Variants of a minibinder against the histone-like DNA-binding protein of Rickettsia felis

A phenylalanine on a loop between two helices was the most distinctive residue of this site on the Rickettsia felis histone-like DNA-binding protein. Every structure and binding outcome here came from prediction, not measurement.

Target sequence: MTITKEKIATMLSSKLGFSNNLCEEIVNTVFFNILEIAKEQKLTLKNFGSFEVKQKNPRPGINFHTKSPIIIESKKNLRFIPSTKLKALINEHDK

Starting binder, 89 residues: DDSDEAPDKALRAMIKAGKGKEGRKVVKNHKRKKRKNERKIRRVLRKLKNASKKDYKRRTELFEELFSLFKILEKEHREYLRKVEKLLQ

That phenylalanine, target F18, was surrounded by binder S3 from helix 1, K34, E38 and I41 from helix 2, and L73 from helix 3. Helices 2 and 3 also ran along the target helix bearing L22, I26, V30 and I37, and helix 3 reached the target strand at L43 and L45. Each mutant was compared with the reference, meaning the best design up to that point.

1. Following L73->S in helix 3, the target was predicted to be bound better than by the starting design. Serine kept leucine's contact with target F18 despite being smaller and polar, while binder K34 stopped resting against target G17. These contacts did not explain the gain. The mutant became the reference.

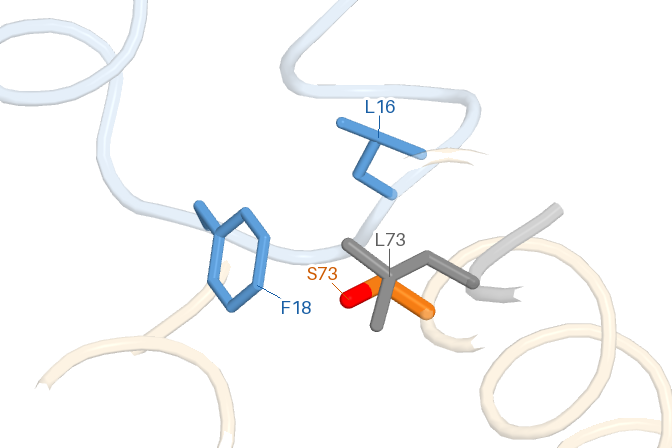
L73->S beside target L16 and F18, with the old side chain gray, the new one orange and target residues blue. Only one of the repeated predictions is pictured each time, with dashes for its possible hydrogen bonds; only those that persist from model to model count as bonds in the text.

2. The binder was changed by F63->L in helix 3, and predicted binding was enhanced. Phenylalanine had lain against target V30, N33, I34 and I37; leucine touched V30, N33 and L45. Binder T60 now reached target L43, and binder F67 reached target V30, suggesting that a smaller hydrophobic side chain let its neighbours settle in. The change was carried forward.

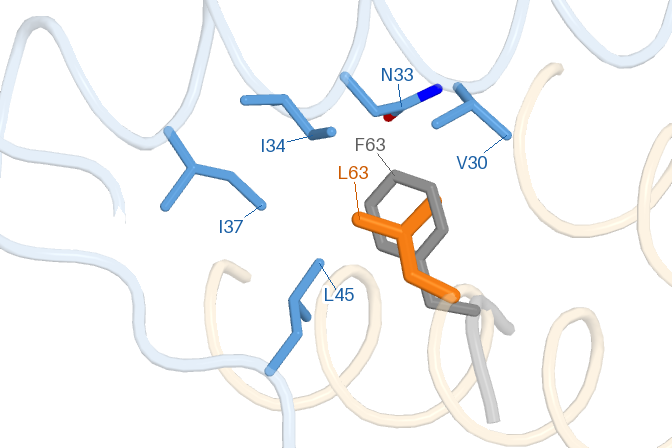
F63->L with target V30, N33, I34, I37 and L45.

3. Two changes were made, D1->S/F70->L, and the computed outcome was an improvement. Binder residue 1, in the terminal loop, had no lasting contact with the target in either form. In helix 3, leucine kept the ring's contact with target I26 and gave up L16. Reduced bulk there was a plausible cause, but neither change was tested alone. Both entered the reference.

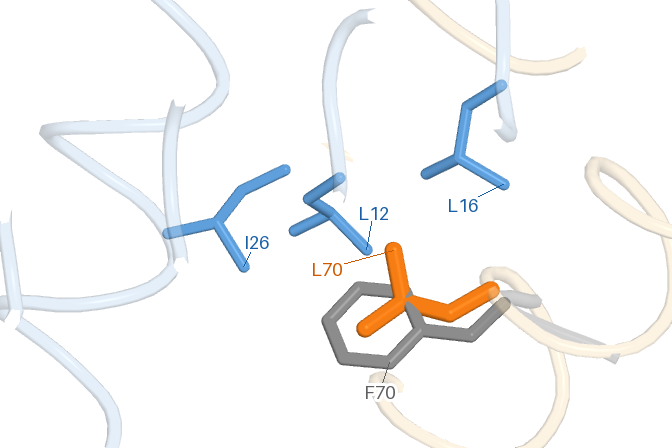
F70->L with target L12, L16 and I26.

4. In the R42->Q/S73->R mutant, modelled binding was about as strong as in the reference. Glutamine in helix 2 only grazed target L22, on which R42 had rested. The new arginine at 73 kept target F18, leaned on L16 and hydrogen-bonded to the L16 backbone. A loss and a gain may have cancelled, or neither mattered much. The pair was not kept.

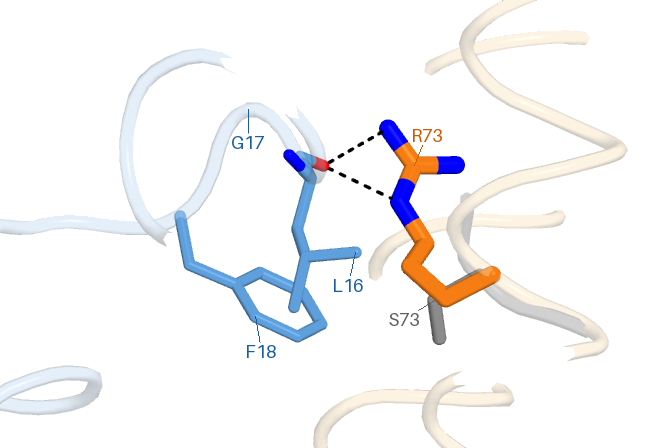
S73->R with target L16, G17 and F18.

5. Following F67->Y in helix 3, the target was expected to be bound worse than by the reference. Phenylalanine had sat against target V30 and L45, whereas tyrosine found no stable contact. The added hydroxyl was probably costly to bury among aliphatic side chains that could offer it no hydrogen bond. F67 stayed.

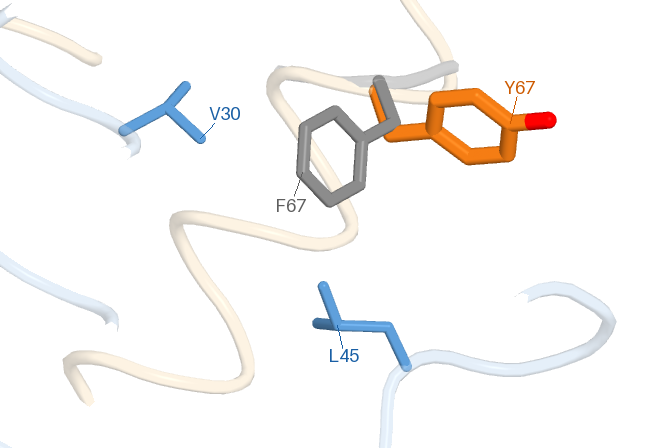
F67->Y with target V30 and L45.

6. The change E64->W in helix 3 impaired predicted binding. Glutamate had lain against target K46 and hydrogen-bonded to its backbone. Tryptophan touched target L45 and K46 but lacked that bond. Binder T60 also lost target L43, and binder H77 its bond to the target K15 backbone. Extra nonpolar surface apparently could not replace a well-placed carboxylate, and E64 was retained.

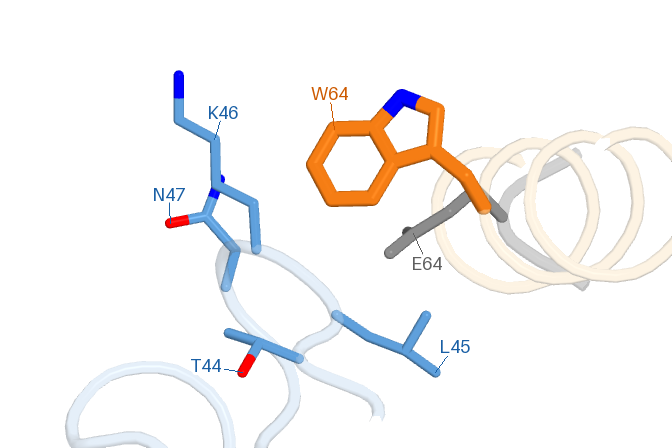
E64->W with target T44, L45, K46 and N47.

7. The change L63->I was made, and computed binding was essentially unaltered. In the reference, leucine touched target V30 and N33; isoleucine, branched closer to the backbone, kept only N33. The position seemed to accept either shape of a medium-sized aliphatic residue. Leucine remained in place.

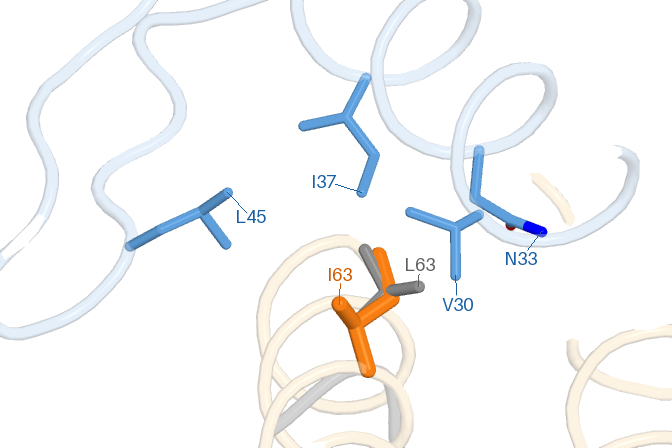
L63->I with target V30, N33, I37 and L45.

8. In the L70->S mutant, predicted binding roughly matched the reference. Serine lost target I26 and only brushed L16, but binder L66 came into contact with I26, perhaps compensating. Binder H77 lost its hydrogen bond to target K15 without evident cost. Position 70 thus appeared not to require a hydrophobic side chain. The reference stood.

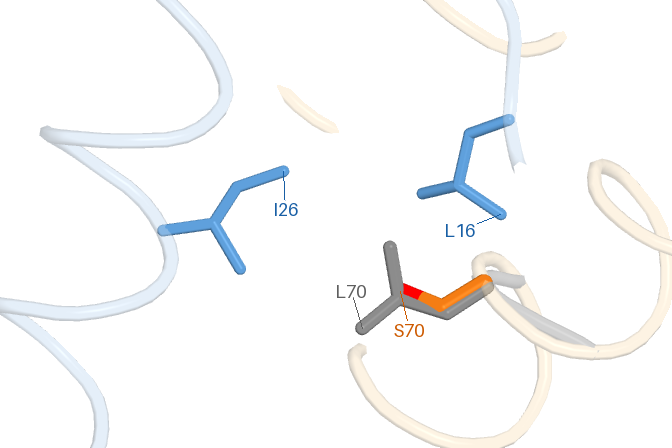
L70->S with target L16 and I26.

9. Following S3->M in helix 1, the target was predicted to be bound about as well as before. The longer side chain added target G17 to serine's contact with F18, while binder H77 lost both its contact with target G17 and its bond to the K15 backbone. This looked like an exchange of contacts around the loop, and it was not adopted.

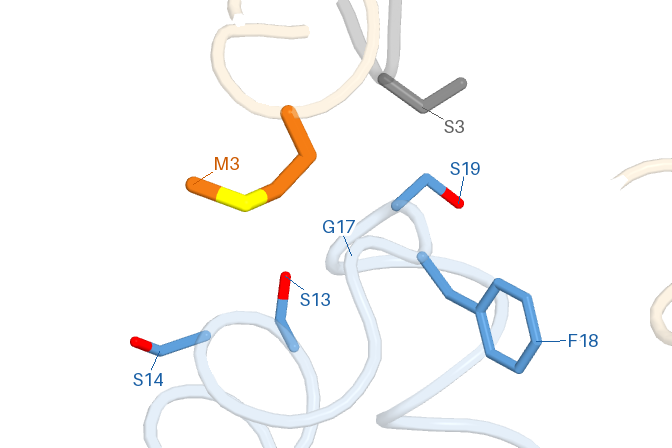
S3->M with target S13, S14, G17, F18 and S19.

10. The binder was changed by E64->D, and modelled binding suffered. Aspartate carried the same charge on a side chain one methylene shorter, and it neither bonded to the target K46 backbone nor held any other persistent contact. Taken with the tryptophan result, this suggested a need for a hydrogen-bond acceptor with glutamate's reach. E64 stayed.

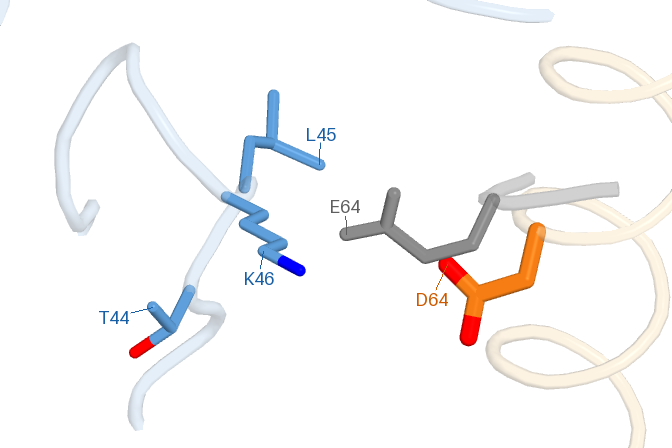
E64->D with target T44, L45 and K46.

11. The change K34->F was made in helix 2, with no real difference in predicted binding. Lysine had touched target F18 and hydrogen-bonded to the G17 backbone; phenylalanine lay against both without the bond. Either the ring made up for it or the bond was worth little. The reference kept lysine.

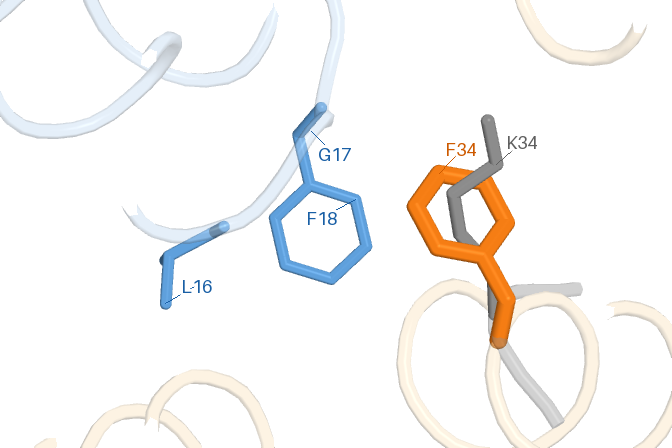
K34->F with target L16, G17 and F18.

12. In the S73->M mutant, computed binding was about as strong as in the reference. Methionine touched target F18 as serine had. Binder N37 gained contact with F18, binder K34 lost its bond to target G17, and binder E74 left target L16. Since a long side chain was tolerated, small size alone could hardly explain serine's earlier advantage over leucine. Serine was retained.

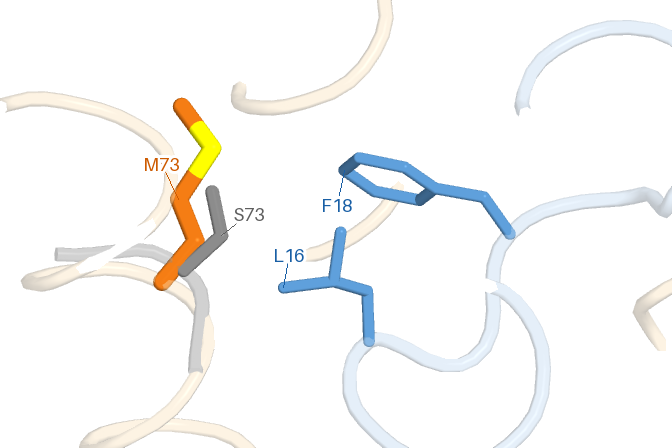
S73->M with target L16 and F18.

13. Following L48->T/T60->V, the target was predicted to be bound less well. Threonine at 48, in helix 2, still met target T29, and valine at 60, in helix 3, added target I37 to L43. However, binder E64 and H77 lost their hydrogen bonds to the target backbone at K46 and K15. The E64 loss was a reasonable suspect, though the changes could not be separated. Both were dropped.

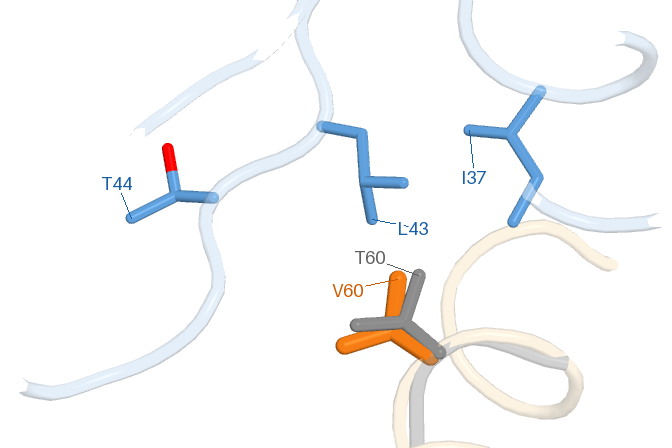
T60->V with target I37, L43 and T44.

14. The binder was changed by S3->G, with no net effect on expected binding. Without a side chain, the residue lost target F18 and only skimmed G17. With methionine also neutral here, this part of helix 1 seemed to contribute little. The reference was unchanged.

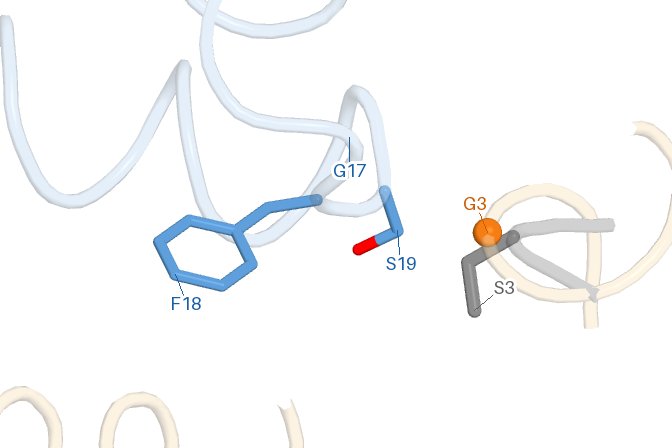
S3->G with target G17, F18 and S19.

15. Two changes were made in helix 3, F67->Y/E74->F, and predicted binding declined. Tyrosine again failed to hold target V30 and L45. Phenylalanine at 74 added target K15 to glutamate's contact with L16, while binder H77 lost its bond to target K15 and its contact with G17. The tyrosine, unfavorable by itself, could have accounted for the decline, leaving the effect at 74 uncertain. Neither was kept.

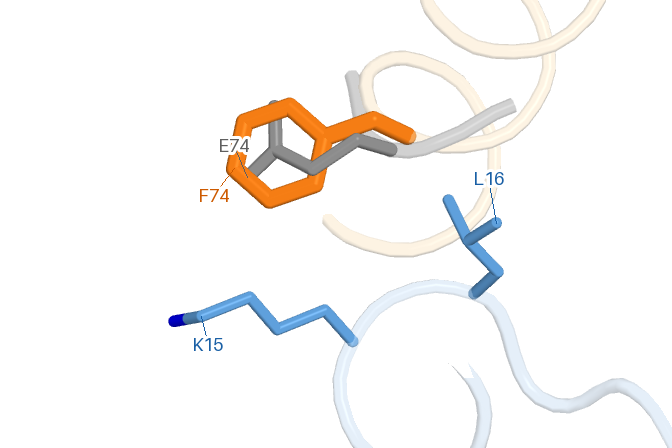
E74->F with target K15 and L16.

16. In the L48->M mutant, the modelled hold on the target was about as firm as the reference's. Methionine rested on target T29 just as leucine had, so a flexible hydrophobic side chain of similar size apparently did the same job. Leucine stayed.

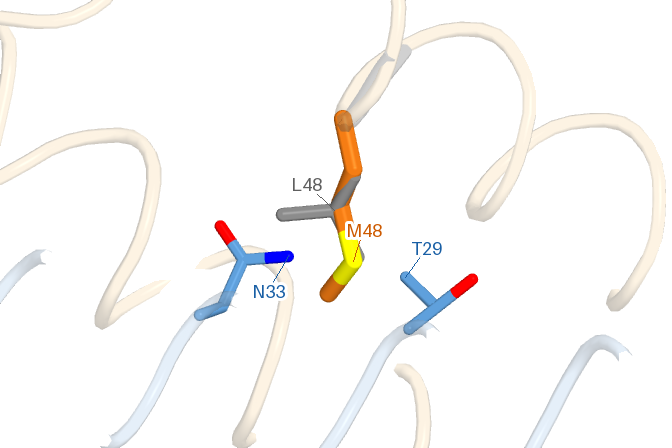
L48->M with target T29 and N33.

17. Following R42->Y/L70->I, the target was expected to be bound about as well as by the reference. Tyrosine preserved arginine's contact with target L22, suggesting that a positive charge was not essential there. Isoleucine at 70 touched target L16 in place of I26, in keeping with the tolerance seen for serine. The pair was not carried forward.

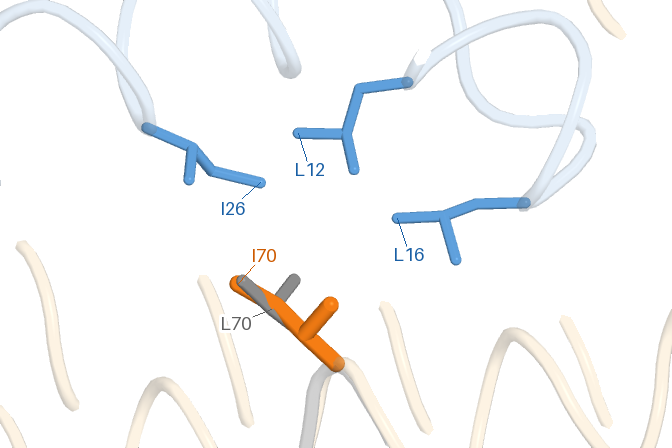
L70->I with target L12, L16 and I26.

18. The binder was changed by T60->I/L70->Y, and computed binding was impaired. Isoleucine added target I37 to L43, while tyrosine traded target I26 for L12 and L16. Binder E64 lost target K46 altogether, hydrogen bond included, and binder F67 lost target V30. Added bulk at either position may have displaced helix 3 from the strand. The mutant was set aside.

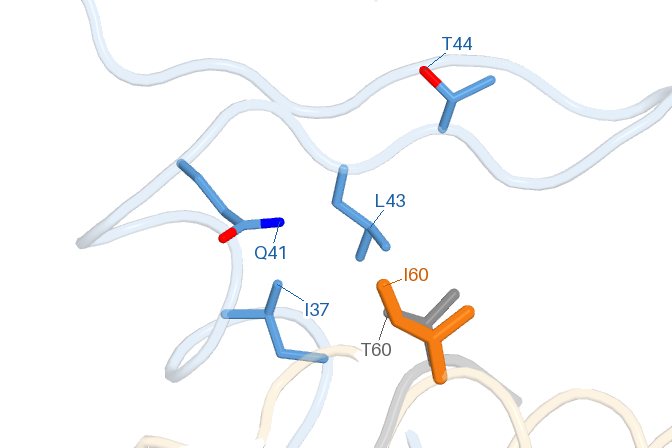
T60->I with target I37, Q41, L43 and T44.

The best design overall was mutant 3, carrying D1->S/F63->L/F70->L/L73->S. It was predicted to bind far better than the start, and its interface was modelled with confidence.

Final sequence: SDSDEAPDKALRAMIKAGKGKEGRKVVKNHKRKKRKNERKIRRVLRKLKNASKKDYKRRTELLEELFSLLKISEKEHREYLRKVEKLLQ

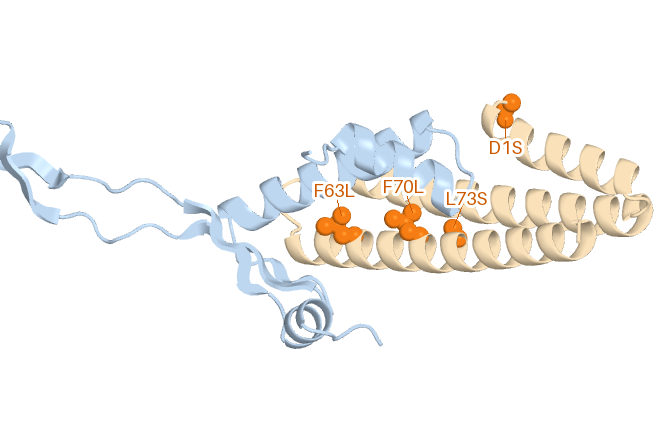
The whole final complex, with the target pale blue, the binder pale orange and side chains that differ from the start as orange spheres.

The clearest predicted preferences lay where binder helix 3 met the target's helix and strand. The models favored phenylalanine at 67 against target V30 and L45, glutamate at 64 reaching the target K46 backbone, and leucine or isoleucine over phenylalanine at 63. The best design also had threonine at 60 against target L43 and a non-aromatic residue at 70, although the evidence for both came from paired changes.

Around target F18, the predictions favored serine over leucine at binder position 73, accepted methionine there too, and tolerated the changes tried at 3 and 34. Binder I41 and L45 covered target I26, binder Y56 lay against target I37, and binder R59 hydrogen-bonded to target N33, but none of these was varied. The things to avoid, by these predictions, were a hydroxyl on the ring at 67, a shorter or bulky aromatic replacement at 64, and added hydrophobic contact that came at the expense of the hydrogen bond to target K46.